Q: The target is excinuclease ABC subunit B from Rhodobacterales.

Target sequence: MLKHLALPALAILAACATPQEQCINTASNQVRTMQALISTTQGNIDRGYAIHRSQEPYEVIDVCYDADDNPYNCFHTEYRTKETPVTIDVAEERRKLAQLKRRLPAERRKMDAAITNCRIQFPE

Starting minibinder sequence: MTEKEKQEFKDVFIDYYLSQGAKGLLSDKDVSDGIELANYLIENMGGNFSPELLEKIKSMSEEERQKFMKEMLKDSDVKDIIKEMYLKD

Predicted complex (target, then binder):
């Protein structure tokens, strides 16, 4: 019991990003988003449609117990990802891709400079 | 506006949406929709976007620009055009 409490506390401290890691993560977020959008947008163009992802509930059989500890079958709700096709305008998707690709090299250079500054400002 | 000025205006919108996404304030879909909106607005609204406004925005700090863009997107004329864009789907 007590050693389990100590382990979560140490894990919390180890899971907290250092000032340098926080700086680098912040500096990287925009490029990370752009790369994800490029991948998604290119995939939509290649397929000719977009994919909408939602959470769909479904019931899973379980074993419950009544007040006398007698078992009986019951159900609980779990969730799974549901993917559905969504119509897109491929010409608009291509325009979005072009803007992302055009801007990415400059944004990458800004990110690299910001990461270098993070290491200077917060040496480990 | 020239084609260069149009692209610079599109970049103002794209910068805004990318920044909001990087801060976790917008989903990836919202950012993607925002980039599409930027292309649509600049190509279809000459009267609301002037070279004078572009120069004003370029003189702003990043924080000032984010606040200005947030307020501009609440404008009723801009909202009407956003609605028109969605109705064309």
């Amino acid at each position: 019991m007590l050693k389990h409490l100590a382990l979560p506390a140490l894990a919390i401290l180890a899971a907290c990003a250092t000032p340098q890691e926080q700086c680098i993560n912040t500096a990287s977020n925009q490029v990370r988003t752009m790369q994800a959008l490029i991948s998604t947008t290119q995939g939509n163009i290649d397929r000719g449609y977009a994919i909408h992802r939602s959470q769909e509930p479904y019931e899973v059989i379980d074993v419950c117990y009544d007040a006398d500890d007698n078992p009986y079958n019951c159900f609980h709700t779990e969730y799974r990802t549901k993917e559905t096709p969504v119509t897109i305008d491929v010409a608009e998707e291509r325009r979005k891709l072009a803007q992302l690709k055009r801007r990415l090299p400059a944004e990458r250079r800004k990110m690299d400079a910001a990461i270098t500054n993070c290491r200077i400002q917060f040496p480990e | 506006m020239t084609e260069k000025e149009k692209q610079e205006f599109k970049d103002v919108f794209i910068d805004y949406y990318l920044s909001q996404g990087a801060k976790g304030l917008l989903s990836d879909k919202d950012v993607s929709d925002g980039i599409e909106l930027a292309n649509y607005l600049i190509e279809n609204m000459g009267g609301n976007f002037s070279p004078e406004l572009l120069e004003k925005i370029k003189s702003m700090s990043e924080e000032e620009r984010q606040k200005f863009m947030k307020e501009m997107l609440k404008d009723s004329d801009v909202k009407d055009i956003i609605k028109e864009m969605y109705l064309k789907d």

None of these binders has been made or assayed, so all structures and binding effects are predictions.

The first mutant changes the binder's leucine 18 to alanine and glutamate 36 to arginine. What happens?

A: Leu18 rests against target Gln30 and Met34, while Glu36 forms a salt bridge with target Lys96 and lies against the like-charged Glu92. The modelled interaction gets much weaker, so the starting design remains the incumbent, the best so far. The mutant cannot be placed reliably on the target, and the two mutations' effects cannot be separated.

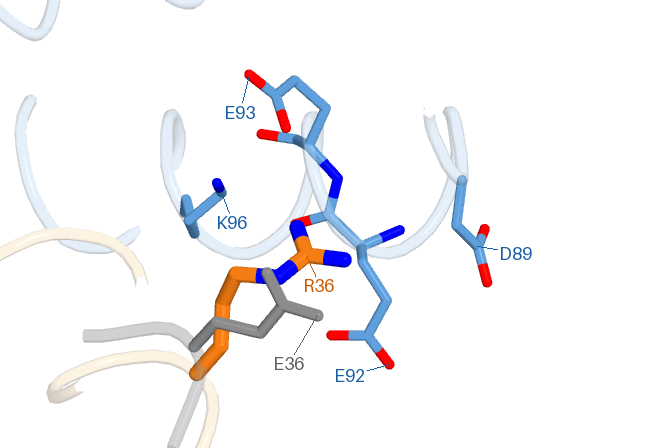
Glutamate 36 to arginine is overlaid on the incumbent's pose near target Asp89, Glu92, Glu93 and Lys96, with the old side chain gray, the new one orange and target residues blue. Only one of the repeated predictions is pictured each time, with dashes for its possible hydrogen bonds; the description keeps to bonds found in a majority of the models.

Q: What about leucine 18 to serine, alone?

A: This replaces the same contact with target Gln30 and Met34. By the model, binding becomes far less likely. No dependable pose emerges, but serine is probably too small and polar to cover the patch that leucine fills.

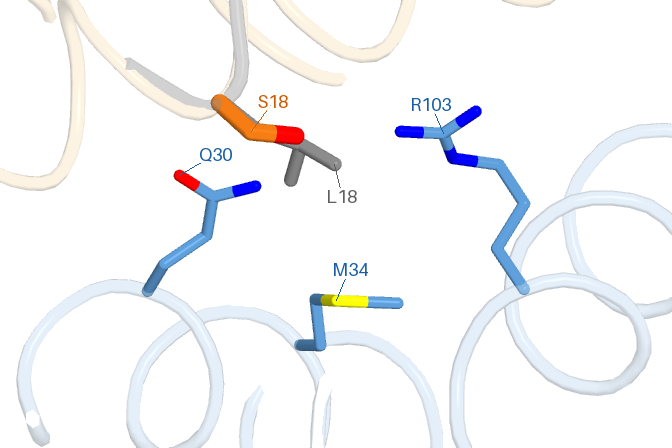
Leucine 18 to serine is overlaid on the incumbent's pose beside target Gln30, Met34 and Arg103.

Q: And isoleucine 14 to serine with asparagine 39 to aspartate?

A: Ile14 leans on target Gln99 and Arg103, and Asn39 hydrogen-bonds to that same glutamine. The modelled interaction weakens. The new contacts are uncertain; lost nonpolar surface or an added charge near target Glu92 could be responsible.

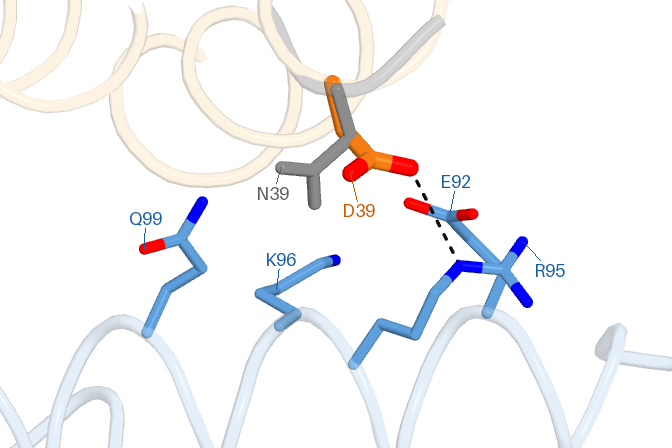
Asparagine 39 to aspartate appears with target Glu92, Arg95, Lys96 and Gln99.

Q: How do isoleucine 14 to alanine, aspartate 15 to lysine and serine 19 to lysine fare together?

A: Ile14 meets target Gln99 and Arg103, Asp15 forms a salt bridge with that arginine, and Ser19 grazes target Gln30. This mutant is much less likely to bind, by the model. Its placement is unresolved. Lys15 might repel target Arg103, though the other mutations could contribute.

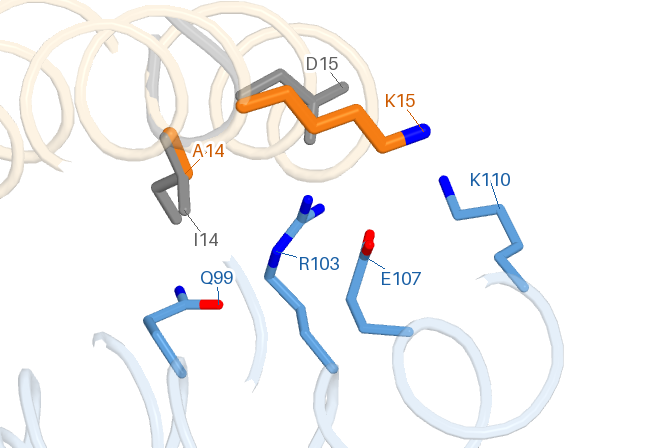
Aspartate 15 to lysine and isoleucine 14 to alanine are overlaid on the incumbent's pose near target Gln99, Arg103, Glu107 and Lys110.

Q: What comes of leucine 18 to glutamine plus asparagine 39 to tyrosine?

A: Leu18 covers target Gln30 and Met34, and Asn39 hydrogen-bonds to target Gln99. A far weaker modelled interaction results, without a trustworthy pose. A polar residue at 18 may hurt as serine does, but the bulky tyrosine is also a suspect.

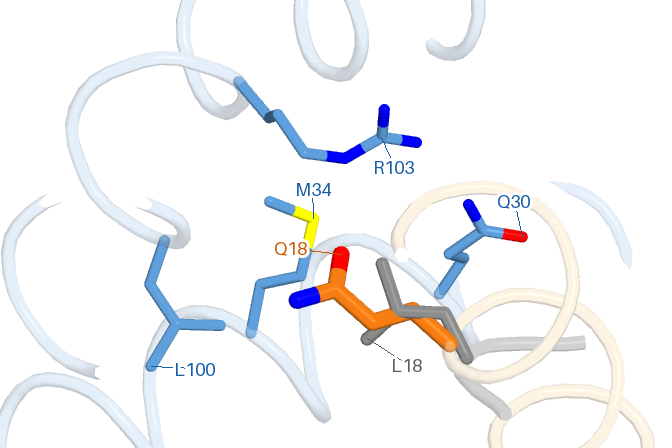
Leucine 18 to glutamine is overlaid on the incumbent's pose among target Gln30, Met34, Leu100 and Arg103.

Q: Suppose the only mutation is aspartate 15 to methionine?

A: Asp15 pairs with target Arg103 but also sits near the negative Glu107. Binding is far less likely in the model. Although the new geometry is unclear, this suggests that the salt bridge is worth more than relief from the neighboring like charge.

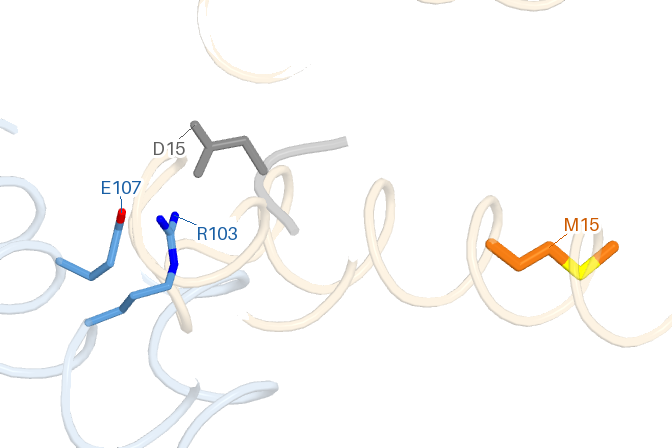
Aspartate 15 to methionine is overlaid on the incumbent's pose beside target Arg103 and Glu107.

Q: What about serine 32 to tyrosine, isoleucine 35 to valine and asparagine 39 to leucine?

A: All lie on the binder's second helix. Ser32 hydrogen-bonds to target Lys96, Ile35 nestles against target Lys96 and Leu100, and Asn39 bonds to target Gln99. The modelled interaction gets weaker, and the pose is uncertain. Lost hydrogen bonds or a poorer fit could explain it.

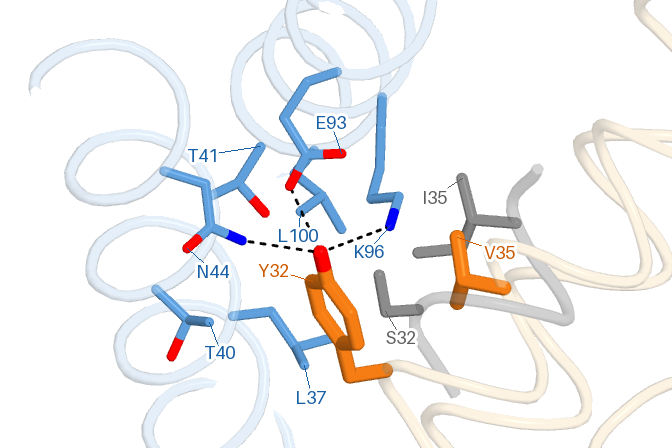
Serine 32 to tyrosine and isoleucine 35 to valine appear with target Leu37, Thr40, Glu93, Lys96 and Leu100.

Q: And serine 19 to lysine by itself?

A: Ser19, on the first helix, only brushes target Gln30. The modelled interaction gets stronger, and this mutant becomes the incumbent. Lys19 touches that glutamine just as lightly, so the contacts do not explain the gain. It does suggest that the earlier triple containing Lys19 suffers from its changes at 14 or 15.

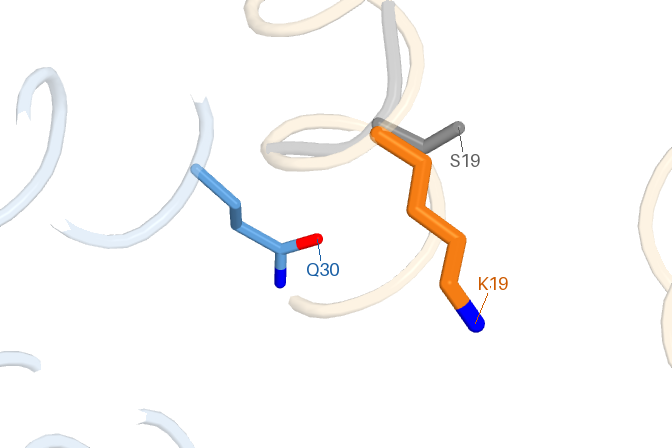
Serine 19 to lysine is shown beside target Gln30.

Q: With Lys19 kept, what do glutamate 36 to isoleucine and lysine 67 to glutamate do?

A: Glu36 lies between attraction to target Lys96 and repulsion from target Glu92; Lys67, on the fourth helix, has no lasting target contact. By the model, this mutant is more likely to bind, and both mutations carry forward. Ile36 skims those two target residues, while Glu67 stays out of steady contact. Removing the repulsion may outweigh losing the salt bridge, though neither mutation is assessed alone.

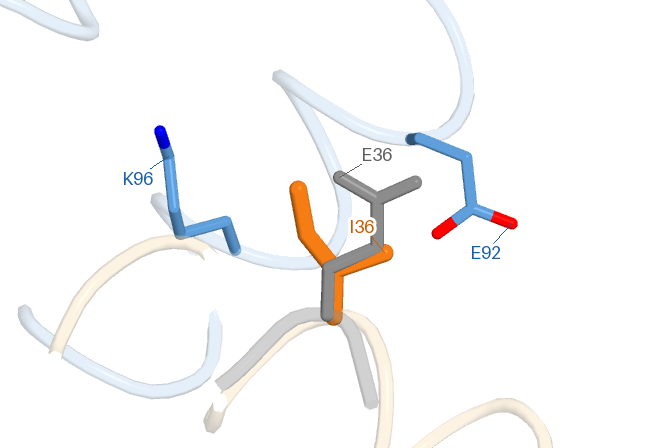
Glutamate 36 to isoleucine is shown with target Glu92 and Lys96.

Q: How about leucine 18 to lysine, alanine 22 to serine and aspartate 28 to leucine?

A: Leu18 sits on target Gln30 and Met34. Ala22 fits against target Asn29 and Gln30, with a backbone hydrogen bond to the former, and Asp28 just reaches target Thr33 and Leu37. The modelled interaction weakens sharply, leaving no reliable arrangement. A charge at 18 plausibly suits the methionine patch poorly, but the other mutations may share the blame.

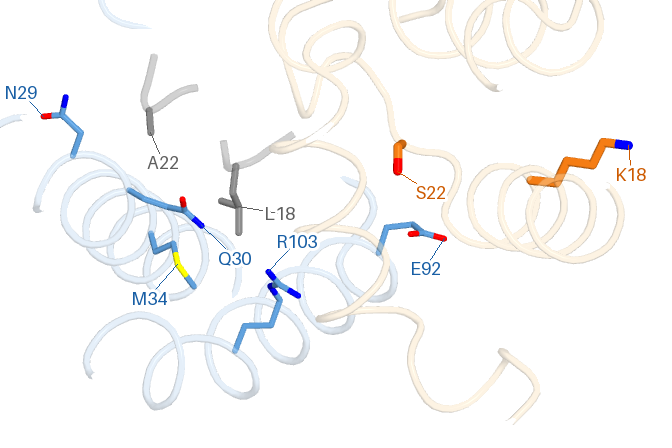
Leucine 18 to lysine and alanine 22 to serine are overlaid on the incumbent's pose near target Asn29, Gln30 and Met34.

Q: What follows from aspartate 28 to glutamate with leucine 41 to methionine?

A: Asp28 has glancing contact with target Thr33 and Leu37, while Leu41, also on the second helix, makes no consistent contact. Binding becomes more likely, by the model, and both mutations join the incumbent. Glu28 now lies against target Leu37, perhaps because its extra methylene extends its reach. Met41 gains no steady contact, though an indirect contribution is possible.

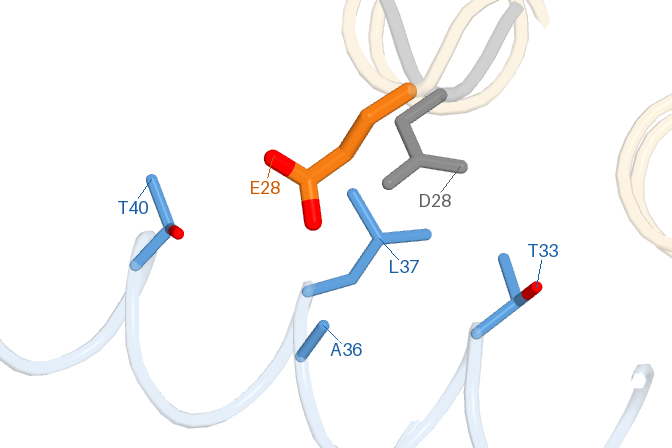
Aspartate 28 to glutamate appears with target Thr33, Ala36, Leu37 and Thr40.

Q: And lysine 10 to glutamine, aspartate 11 to glutamine and isoleucine 35 to tyrosine?

A: Lys10 grazes target Gln99, Asp11 forms salt bridges with target Arg102 and Arg103, and Ile35 contacts target Lys96 and Leu100. The modelled interaction is much weaker. With no settled pose, lost charge pairing and crowding by tyrosine are only plausible explanations.

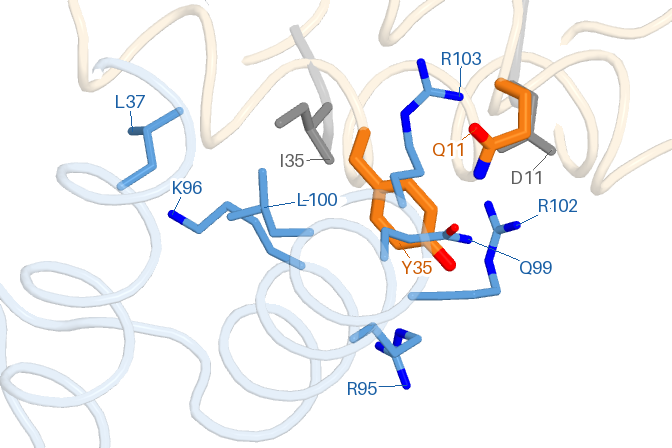
Isoleucine 35 to tyrosine and aspartate 11 to glutamine are overlaid on the incumbent's pose near target Lys96, Leu100, Arg102 and Arg103.

Q: What about isoleucine 14 to alanine and aspartate 15 to lysine, now with isoleucine 36 to glutamate?

A: Ile14 rests on target Gln99 and Arg103, Asp15 pairs with that arginine, and Ile36 lightly touches target Glu92 and Lys96. The model makes this mutant far less likely to bind and cannot place it securely. Charge reversal at 15 is again a reasonable suspect, alongside the smaller residue at 14 and the restored Glu36.

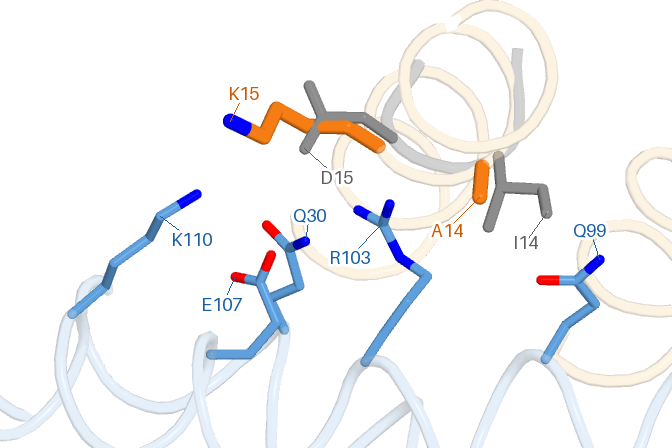
Aspartate 15 to lysine and isoleucine 14 to alanine are overlaid on the incumbent's pose beside target Gln30, Gln99, Arg103 and Glu107.

Q: What does isoleucine 14 to alanine do alone?

A: It shortens the side chain lying against target Gln99 and Arg103. The modelled interaction gets weaker. Ala14 hardly reaches either residue, and other contacts go: Gln7's hydrogen bond to target Gln99, Asp11's salt bridge to target Arg103, and Ile35's contact with target Leu100. New hydrogen bonds link Lys10 (through the backbone) and Asp11 to target Gln99, and Asp15 to target Gln30, but apparently do not compensate. Isoleucine's bulk probably helps hold its neighbors in register.

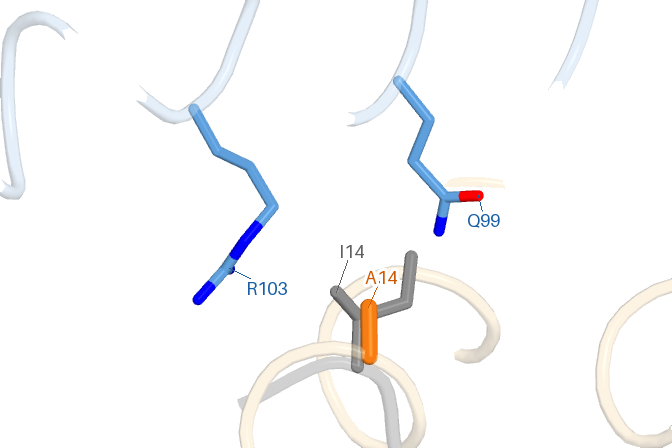
Isoleucine 14 to alanine is shown with target Gln99 and Arg103.

Q: How do glutamine 7 to tyrosine, aspartate 15 to glutamine and serine 32 to phenylalanine fare?

A: Gln7 hydrogen-bonds to target Gln99 and leans on target Arg102, Asp15 pairs with target Arg103, and Ser32 bonds to target Lys96. The predicted likelihood of binding falls steeply, and the contacts are unresolved. Losing the charge at 15 fits the methionine result, although either aromatic ring could also interfere.

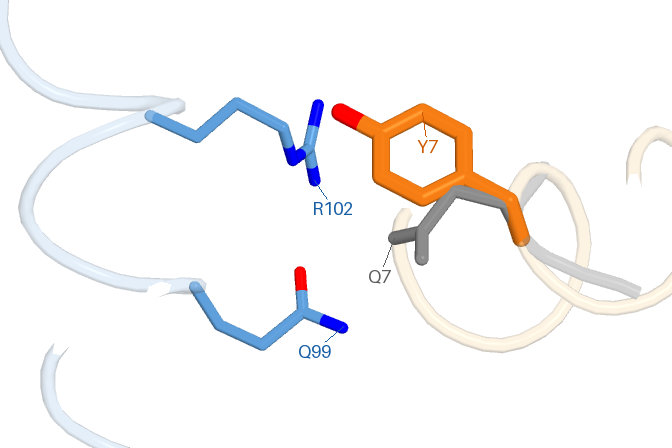
Glutamine 7 to tyrosine is overlaid on the incumbent's pose near target Gln99 and Arg102.

Q: And asparagine 39 to arginine?

A: In this incumbent, Asn39 only brushes target Glu92 and Arg95. The modelled interaction becomes far weaker. No convincing pose shows why, but arginine may be too long for this spot or be repelled by target Arg95. A lightly touching position is not necessarily a tolerant one.

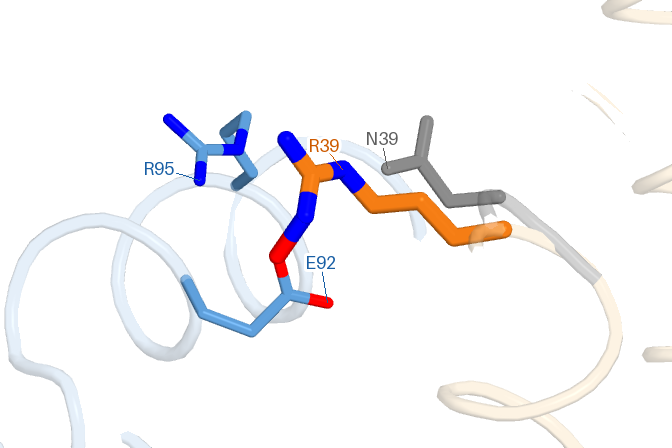
Asparagine 39 to arginine appears beside target Glu92 and Arg95.

Q: What about glutamine 7 to arginine, leucine 18 to isoleucine and isoleucine 36 to leucine?

A: Gln7 bonds to target Gln99 and touches target Arg102, Leu18 covers target Gln30 and Met34, and Ile36 skims target Glu92 and Lys96. The modelled interaction strengthens, making this the incumbent. Arg7 keeps the arginine contact without the hydrogen bond, Ile18 covers the same patch, and Leu36 sits more fully against its partners. Elsewhere, Lys19 settles onto target Gln30, Glu28 meets target Ala36 and hydrogen-bonds to target Thr40, and Ile35 loses target Leu100. A closer overall fit may explain the gain, which cannot be assigned to any one mutation.

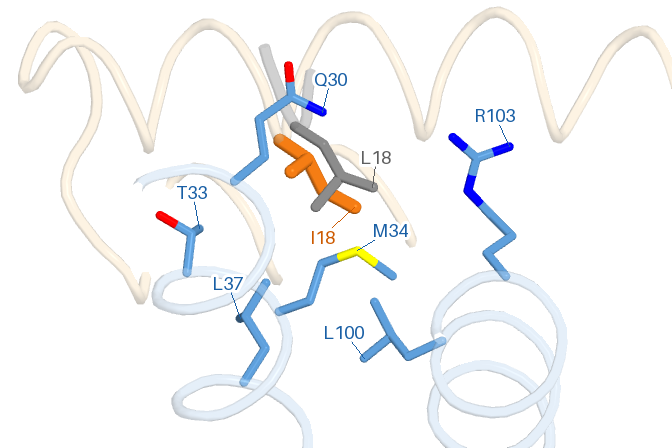
Leucine 18 to isoleucine is shown among target Gln30, Thr33, Met34, Leu37, Leu100 and Arg103.

Q: And isoleucine 14 to serine, glutamate 28 to serine and asparagine 39 to aspartate?

A: Ile14 contacts target Gln99 and Arg103, Glu28 spans target Ala36, Leu37 and Thr40, and Asn39 again hydrogen-bonds to target Gln99. By the model, binding is much less likely. The binder takes a different pose: Ser14 grazes target Asn25 and Arg32, Ser28 hydrogen-bonds to target Thr116 and Arg119, and Asp39 forms a salt bridge with target Arg32. The move probably reflects lost support at the original site.

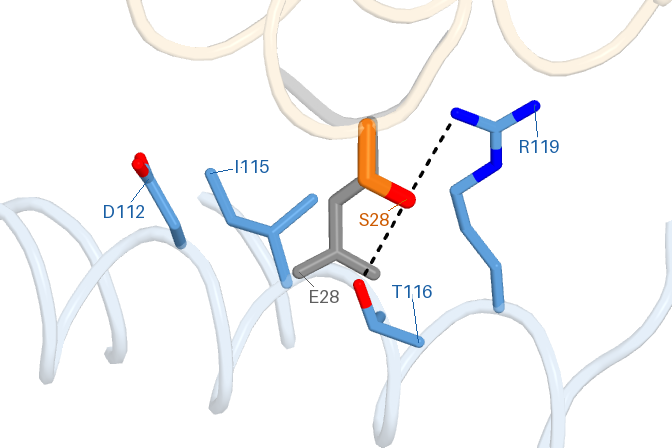
Glutamate 28 to serine is shown with the old binder overlaid on the new pose, near target Asp112, Ile115, Thr116 and Arg119.

Q: Which design comes out best overall?

A: It is the incumbent carrying Arg7, Ile18, Lys19, Glu28, Leu36, Met41 and Glu67. Its modelled interaction is far stronger than the starting design's, and its interface is predicted with confidence.

Its sequence is: MTEKEKREFKDVFIDYYIKQGAKGLLSEKDVSDGILLANYMIENMGGNFSPELLEKIKSMSEEERQEFMKEMLKDSDVKDIIKEMYLKD

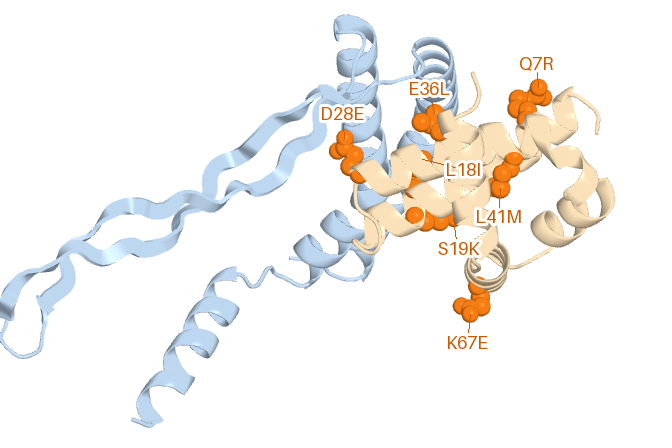
The whole final complex is shown with the target pale blue, the binder pale orange and side chains that differ from the start as orange spheres.

Q: What does this target want from a binder?

A: The predictions favor two binder helices laid against the target's helices. On the first, they favor a sizeable aliphatic residue at 14, against target Gln99 and Arg103, and leucine or isoleucine at 18, against target Gln30 and Met34. Aspartates at 11 and 15 complement the target's Arg102 and Arg103 patch, with the clearer evidence for 15. Lysine is preferred over serine at 19, and the best design has Arg7 against target Arg102 and a small Ala22 beside target Asn29.

On the second helix, the favored design offers Glu28 and Val31 to target Leu37, Ser32 and Ile35 to target Lys96, an uncharged Leu36 to target Glu92 and Lys96, and Asn39 to target Gln99. These preferences are less certain, since most come from combined mutations and Val31 is never varied.

The predictions argue against shrinking 14, putting a small or polar residue at 18, removing the negative charge at 15, or placing arginine at 39. Aromatic residues at 7, 32, 35 and 39 also deserve caution, although they appear only alongside other mutations.